# Mutating a minibinder against a Geodermatophilaceae hydrolase

A phenylalanine stood out from a helix of the target, forming a nonpolar patch with a nearby isoleucine and leucine. The target was a putative metal-dependent hydrolase of the beta-lactamase superfamily, from Geodermatophilaceae. All structures and binding outcomes described here were computed, not measured.

Target sequence: MKLTVIGCCGSGPGPESPASCYLVEHDGFRLVLDLGNGSFGALQGLIDPGSVDAVFLSHLHADHCLDVAPFVVWHRYSGRARGPLVPLYAPVGAERRLALAYDLDGDGLTDVFDFVPVGPGAFRLGTFDVELARTAHPVETYAIRLTAGGRSLVYTGDTGPSDRVIELARGADVLLAEAAHPDNVPDQPPALHLTGRQAGQHAAAAGVARLLLTHVPAWVDHIGQLFAASSVFSETELVRPGGVYEI

Starting binder sequence: SGVLDRLTRQFAITADDLSEGGSPAERLRRQYKKNFRIALKIVKRYSSDGSPISTNRMKSVLRSQKAAAKASGLESDFKKELIKGIELVLDYLN

A model of the two together, with the target as the first chain:
């Protein structure tokens, strides 16, 4: 299983990275996790967009889904789209909400995507066994566990501290966790984001092998987040745009 | 780099470093050693171009560790060893 970080900037794109977008590959199956602002441009620099087999959206905040629209434009007009509709797994209402961003009817993107509403539970997606858990976030948001070839990756999406996320991540090889709340600012909202320290605490409690920190906003001290997480969980890295991680 | 690899070996984690007990002086040494090793790991991984962590931020962390070590109750030989190690990493980053 291979993880490629296409975009890792929290809350929006930054000067060094697009917003959230991750490519997970196993046995030639290409799954994209989130399509945040600027991520489709970066994706085109790494792979042919026509080779994407499925998309999963953790939630419908712009920094996780806004580049669905340029993906649609490329699919319609590039002359390079391959074969049938792309399955798009997302919270209920994604089809209509994303179409309205372009002033289209609620089914206005269904010529490109086969929208599949998701909830908590397990299903099969290509070569992956998938499990979803609801996170601690103000809007419907899902963390995703991907298992293939005896290896496992958990992507948190956006979450405050959450026992459901810890349970989903239990014994995983890699936890890809958000760390958007600055560690040097006290009294953060509990159902929004993790600090770097809290991401490290989740990794330790779940007993994962590695922690990859992501979703750090451009205005947050990245080394401070990484240092705080590393102090609690030694196998911690901060991801970089274009970074490749073998699982 | 050669200097970072040498410092990583010089400040290698030992069985004693993993101990929860010991004197206040031993616990203080473990804390400062752990913090410097985290900084070393960060510099080794992120000092290249295109890094999400700037060289100026790495230098800031190391300068803070140096100042804290100077003001600390660390044992004299270890304090000198640590400060020299921090200065070598600061020189590497220049």

The 94-residue binder faced this patch, target Phe227, Ile223 and Leu226, with its second and third helices. Each step mutated the template, meaning the best design so far, and was compared with it.

## Arg57 to Gln and Val61 to Leu

The first step changed Arg57 to Gln and Val61 to Leu in helix 3, and the modelled interaction got much stronger. Before and after, both positions touched target Ile223, and position 61 also met Phe227. A larger aliphatic group and the removal of a charge may have suited this nonpolar surface, but their effects were not separated. Both entered the template.

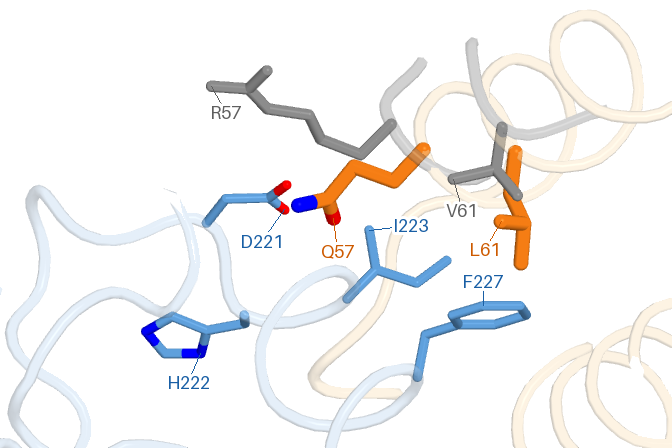
Arg57 to Gln and Val61 to Leu near target Ile223 and Phe227, with old side chains gray, new ones orange and target residues blue. These views use one predicted model apiece and draw its polar contacts as dashes; a bond that most other predictions lack is treated as absent in the text.

## Gln31 to Arg

Mutating Gln31 to Arg in helix 2 proved far inferior by the score. The glutamine had made no steady target contact, yet the variant could not be placed reliably. The contacts did not explain the loss, and Gln31 stayed.

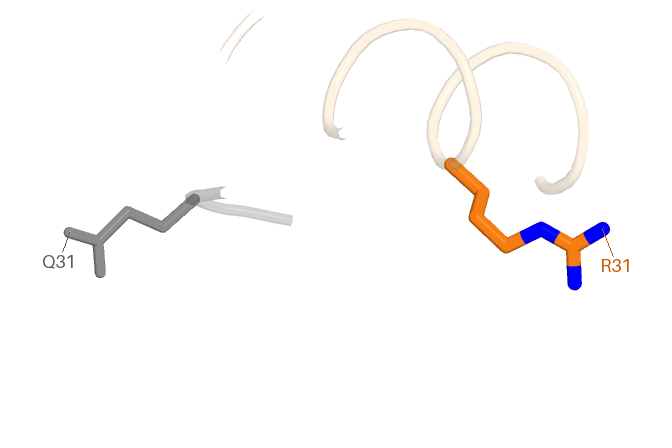
Gln31 to Arg, overlaid on the template's pose.

## Lys34 to Tyr and Lys41 to Thr

With Lys34 changed to Tyr and Lys41 to Thr, the modelled interaction weakened sharply. These helix 2 lysines had hydrogen-bonded to the target backbone at Ser231 and Ser234, respectively, and Lys41 had formed a salt bridge with target Glu235. The discarded variant had no dependable pose, and neither mutation could be blamed alone.

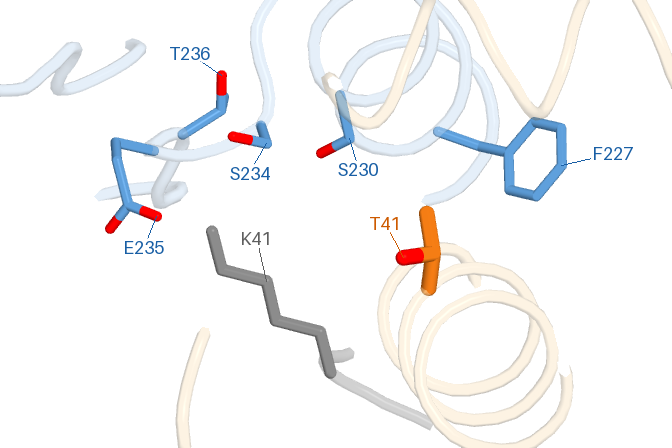
Lys41 to Thr, overlaid on the template's pose near target Ser234 and Glu235.

## Arg45 to Lys

Arg45 to Lys, in helix 2, was superior by the score and joined the template. Both side chains lay against target Glu237 and formed a salt bridge with it. Lysine's smaller charged group may have fitted more easily, though the contacts showed no difference.

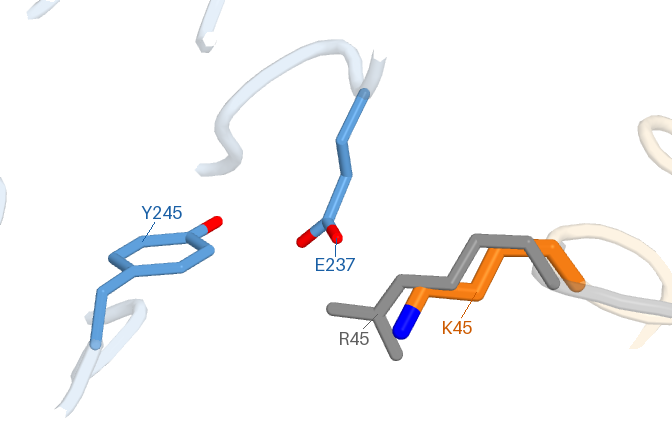
Arg45 to Lys beside target Glu237 and Tyr245.

## Lys34 to Gly

Changing Lys34 to Gly made the modelled interaction much weaker. The lysine had touched target Ser231 and bonded to its backbone, whereas the variant's placement was uncertain. Glycine's flexibility may have destabilized helix 2, beyond any effect of losing the side chain. Lys34 remained.

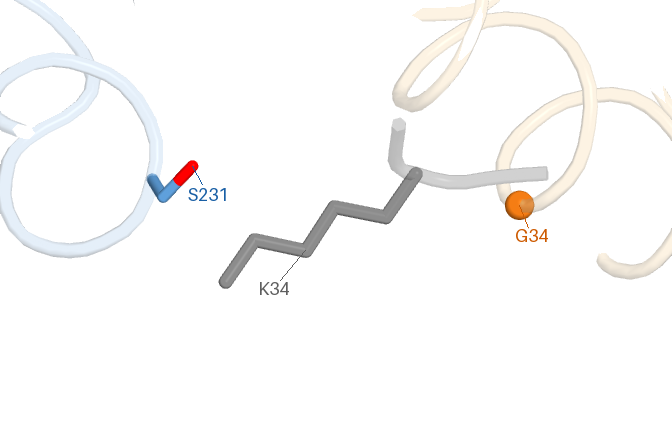
Lys34 to Gly, overlaid on the template's pose near target Ser231.

## Ile38 to Gln and Lys41 to Thr

Together, Ile38 to Gln and Lys41 to Thr were far inferior by the score. In helix 2, Ile38 had rested against target Phe227, Ser230 and Ser231. Gln38 still reached all three, hydrogen-bonding to Ser230 and the Phe227 backbone. However, Thr41 lost the bond to target Ser234, and binder Lys34 no longer leaned on Ser231. The new bonds may not have repaid the cost of burying a polar amide, although either mutation could have caused the loss. Neither was kept.

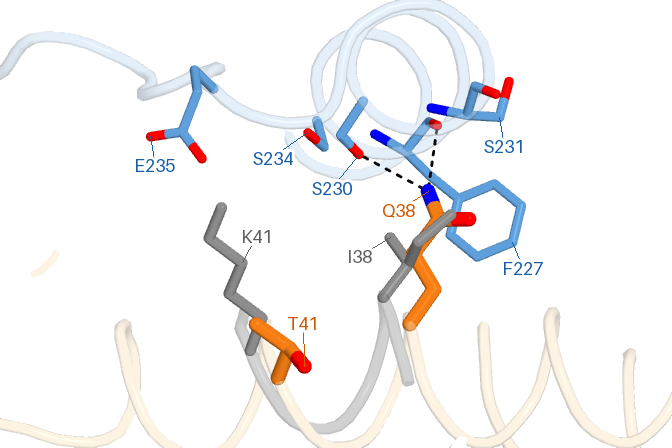
Ile38 to Gln and Lys41 to Thr near target Phe227, Ser230 and Ser234.

## Ile38 to Leu and Tyr46 to Thr

The modelled interaction got far weaker when Ile38 to Leu was paired with Tyr46 to Thr. Ile38 had covered the area around target Phe227, while Tyr46, further along helix 2, had touched target Leu226 and bonded to the Leu238 backbone. No reliable arrangement emerged to show which change mattered, and both were dropped.

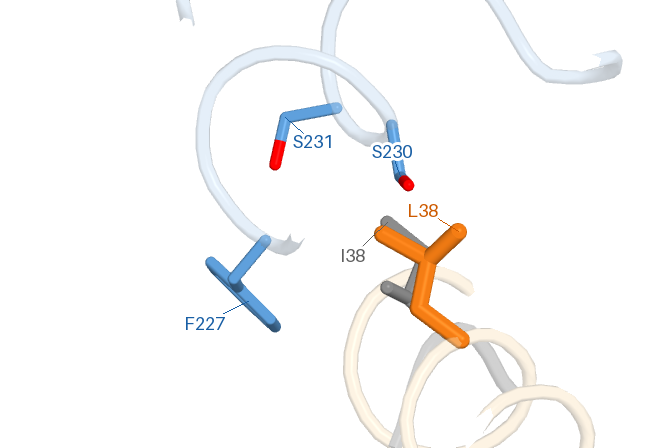
Ile38 to Leu, overlaid on the template's pose near target Phe227, Ser230 and Ser231.

## Leu61 to Trp

Leu61 to Trp left the modelled interaction about the same. Like leucine, the indole met target Ile223 and Phe227. Binder Tyr46 gained packing against target Leu238, while binder Lys34, Ile53 and Gln57 lost some of theirs. The position seemed to accept bulk without profiting from it, so Leu61 stayed.

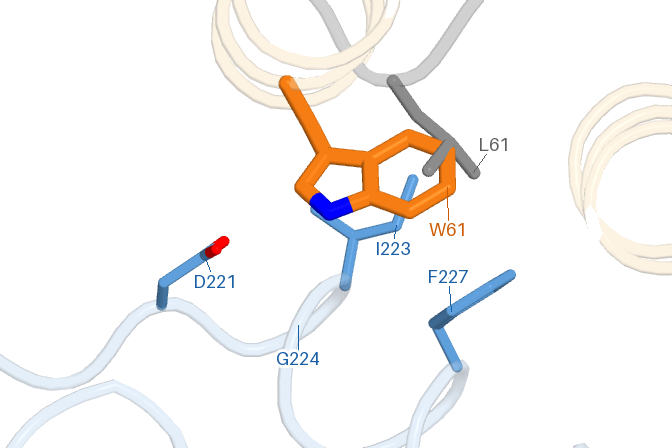
Leu61 to Trp beside target Ile223 and Phe227.

## Ile13 to Asp and Lys34 to Arg

Combining Ile13 to Asp with Lys34 to Arg made no real difference to the score. Loop position 13 had no steady target contact in either form. Arg34, another hydrogen-bond donor, preserved the bond to the backbone of target Ser231 but not the packing there. The template was unchanged.

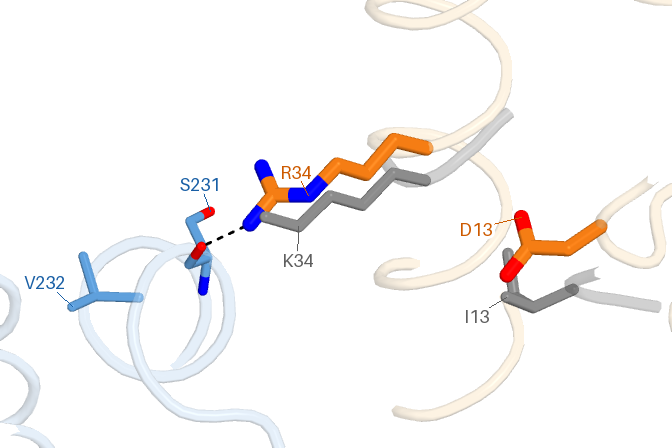
Ile13 to Asp and Lys34 to Arg, with target Ser231 and Val232.

## Ile42 to Met

After Ile42 was mutated to Met in helix 2, the modelled interaction was much weaker. Both residues touched target Ile223, Leu226 and Phe227, so their partners alone offered no explanation. Compact, branched isoleucine perhaps fitted the patch better than a longer, flexible chain, and it was retained.

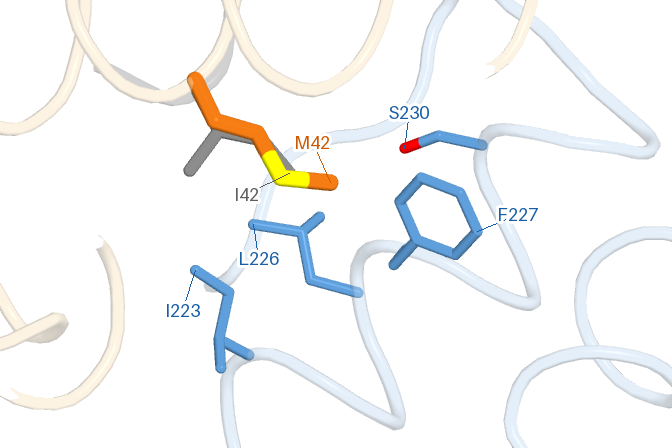
Ile42 to Met among target Ile223, Leu226 and Phe227.

## Ser54 to Leu

Ser54 to Leu, in helix 3, greatly strengthened the modelled interaction. Serine had made no steady contact, whereas leucine reached target Ile223 and Arg240, probably burying more nonpolar surface. Its neighbors shifted too: binder Tyr46 settled against target Leu238 and Arg240, and binder Asp49 against Arg240. Meanwhile, binder Pro52 left those two residues and Ile53 left target His222. Leu54 was carried forward.

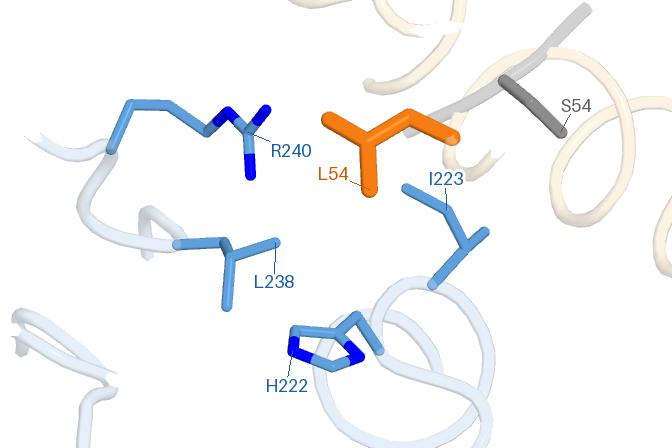
Ser54 to Leu near target Ile223, Leu238 and Arg240.

## Asp49 to Glu

The loop mutation Asp49 to Glu was roughly level with the template by the score. Either acid lay against target Arg240 and formed a salt bridge, suggesting that the loop could accommodate the extra methylene. Asp49 stayed.

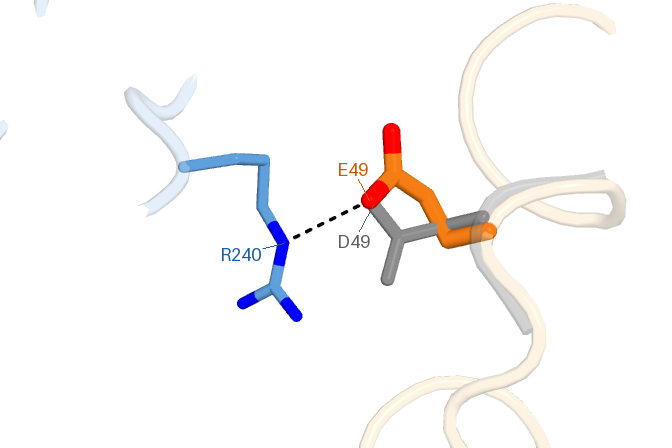
Asp49 to Glu beside target Arg240.

## Ile42 to Trp

A variant carrying Ile42 to Trp was far inferior by the score and was set aside. Tryptophan kept target Leu226 and reached Ser230, but gave up Ile223 and Phe227. Binder Ile38 also lost target Ser230, and binder Gln57 lost His222. The ring was probably too large for the space isoleucine had filled.

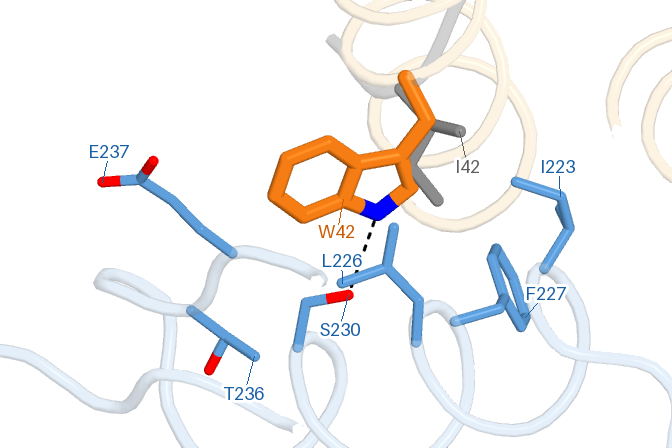
Ile42 to Trp near target Ile223, Leu226, Phe227 and Ser230.

## Tyr46 to Met

The modelled interaction got weaker with Tyr46 to Met. Tyrosine had touched target Leu226, Leu238 and Arg240 and bonded to the Leu238 backbone, while methionine only grazed Ile223. Binder Ile42 also lost target Ile223. A salt bridge from binder Lys41 to target Glu235 and new Leu54 contacts with target His222 and Leu238 apparently did not compensate, and Tyr46 remained.

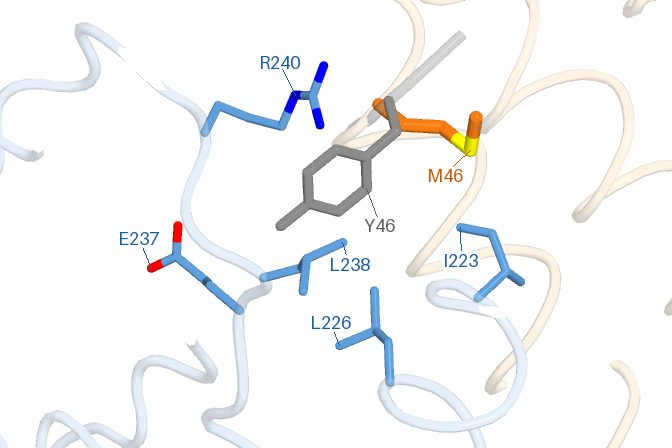
Tyr46 to Met near target Ile223, Leu226, Leu238 and Arg240.

## Ile53 to Arg

Mutating Ile53 to Arg in helix 3 scarcely altered the modelled interaction. Isoleucine had rested on target Glu16, and arginine merely brushed Pro15, Glu16 and Ala218. Opposite charges were close, but no salt bridge appeared, and the template kept Ile53.

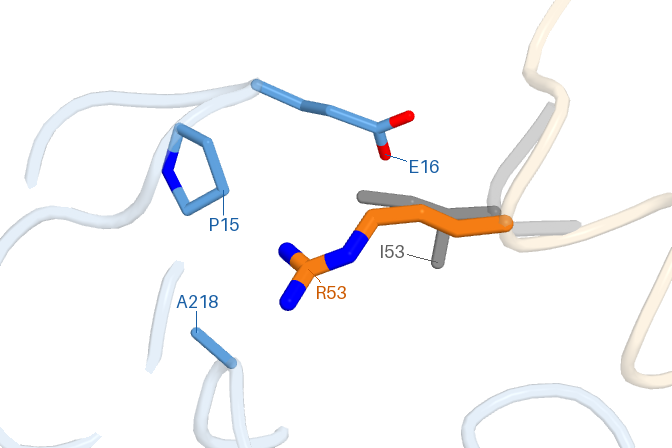
Ile53 to Arg near target Pro15, Glu16 and Ala218.

## Tyr46 to Leu

Tyr46 to Leu scored about the same as the template and was not adopted. Of tyrosine's target partners, leucine kept only Arg240, so the backbone hydrogen bond appeared dispensable. Holding on to Arg240 may explain why leucine fared better than methionine.

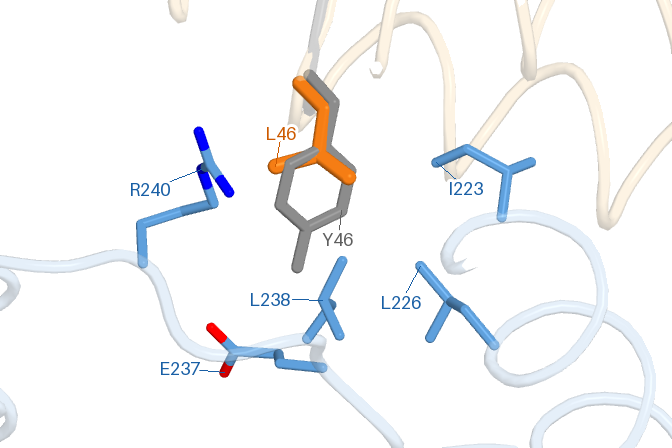
Tyr46 to Leu near target Leu226, Leu238 and Arg240.

## Lys34 to Gln

With Lys34 changed to Gln, the modelled interaction held steady, and the template stood. Glutamine lost the bond to target Ser231 and made no lasting contact. Neither that bond nor the charge therefore seemed necessary, which supported helix destabilization as the reason for glycine's result.

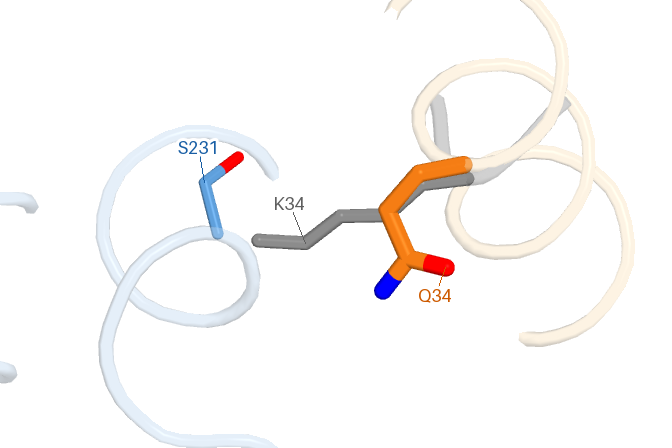
Lys34 to Gln beside target Ser231.

## The final template and the target's preferences

The best design carried Arg45 to Lys, Ser54 to Leu, Arg57 to Gln and Val61 to Leu. It was far superior to the start by the score, and its interface was predicted with confidence.

Final binder sequence: SGVLDRLTRQFAITADDLSEGGSPAERLRRQYKKNFRIALKIVKKYSSDGSPILTNQMKSLLRSQKAAAKASGLESDFKKELIKGIELVLDYLN

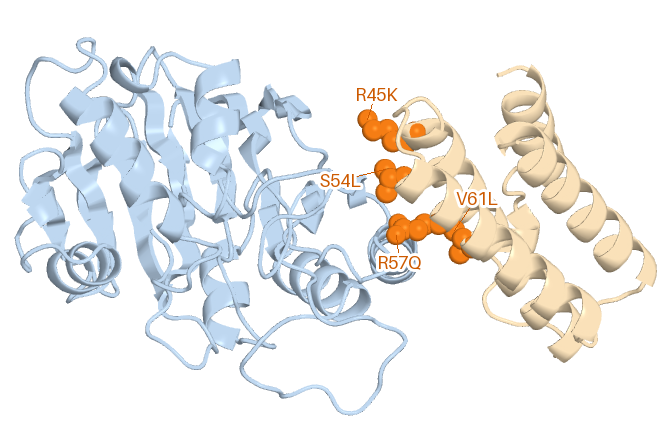
The final complex, with the target pale blue, the binder pale orange and side chains that differ from the start as orange spheres.

The predictions favored branched nonpolar side chains over target Ile223, Leu226 and Phe227, supplied by binder Ile38, Ile42, Leu54 and Leu61. Position 42 accepted neither methionine nor tryptophan, whereas position 61 had room for tryptophan. At position 46, tyrosine or leucine reaching target Arg240 was preferred to methionine.

Around this center, the favored design was polar. Binder Lys45 paired with target Glu237 and binder Asp49 with target Arg240. The target backbone took hydrogen bonds from binder Lys41 at Ser234, and also bonded with Gln57 at His222 and Ile223, though neither binder position was tested alone. Position 34 tolerated lysine, arginine or glutamine. The predictions argued against glycine there, arginine at position 31, and the paired mutations that put threonine at 41 or 46.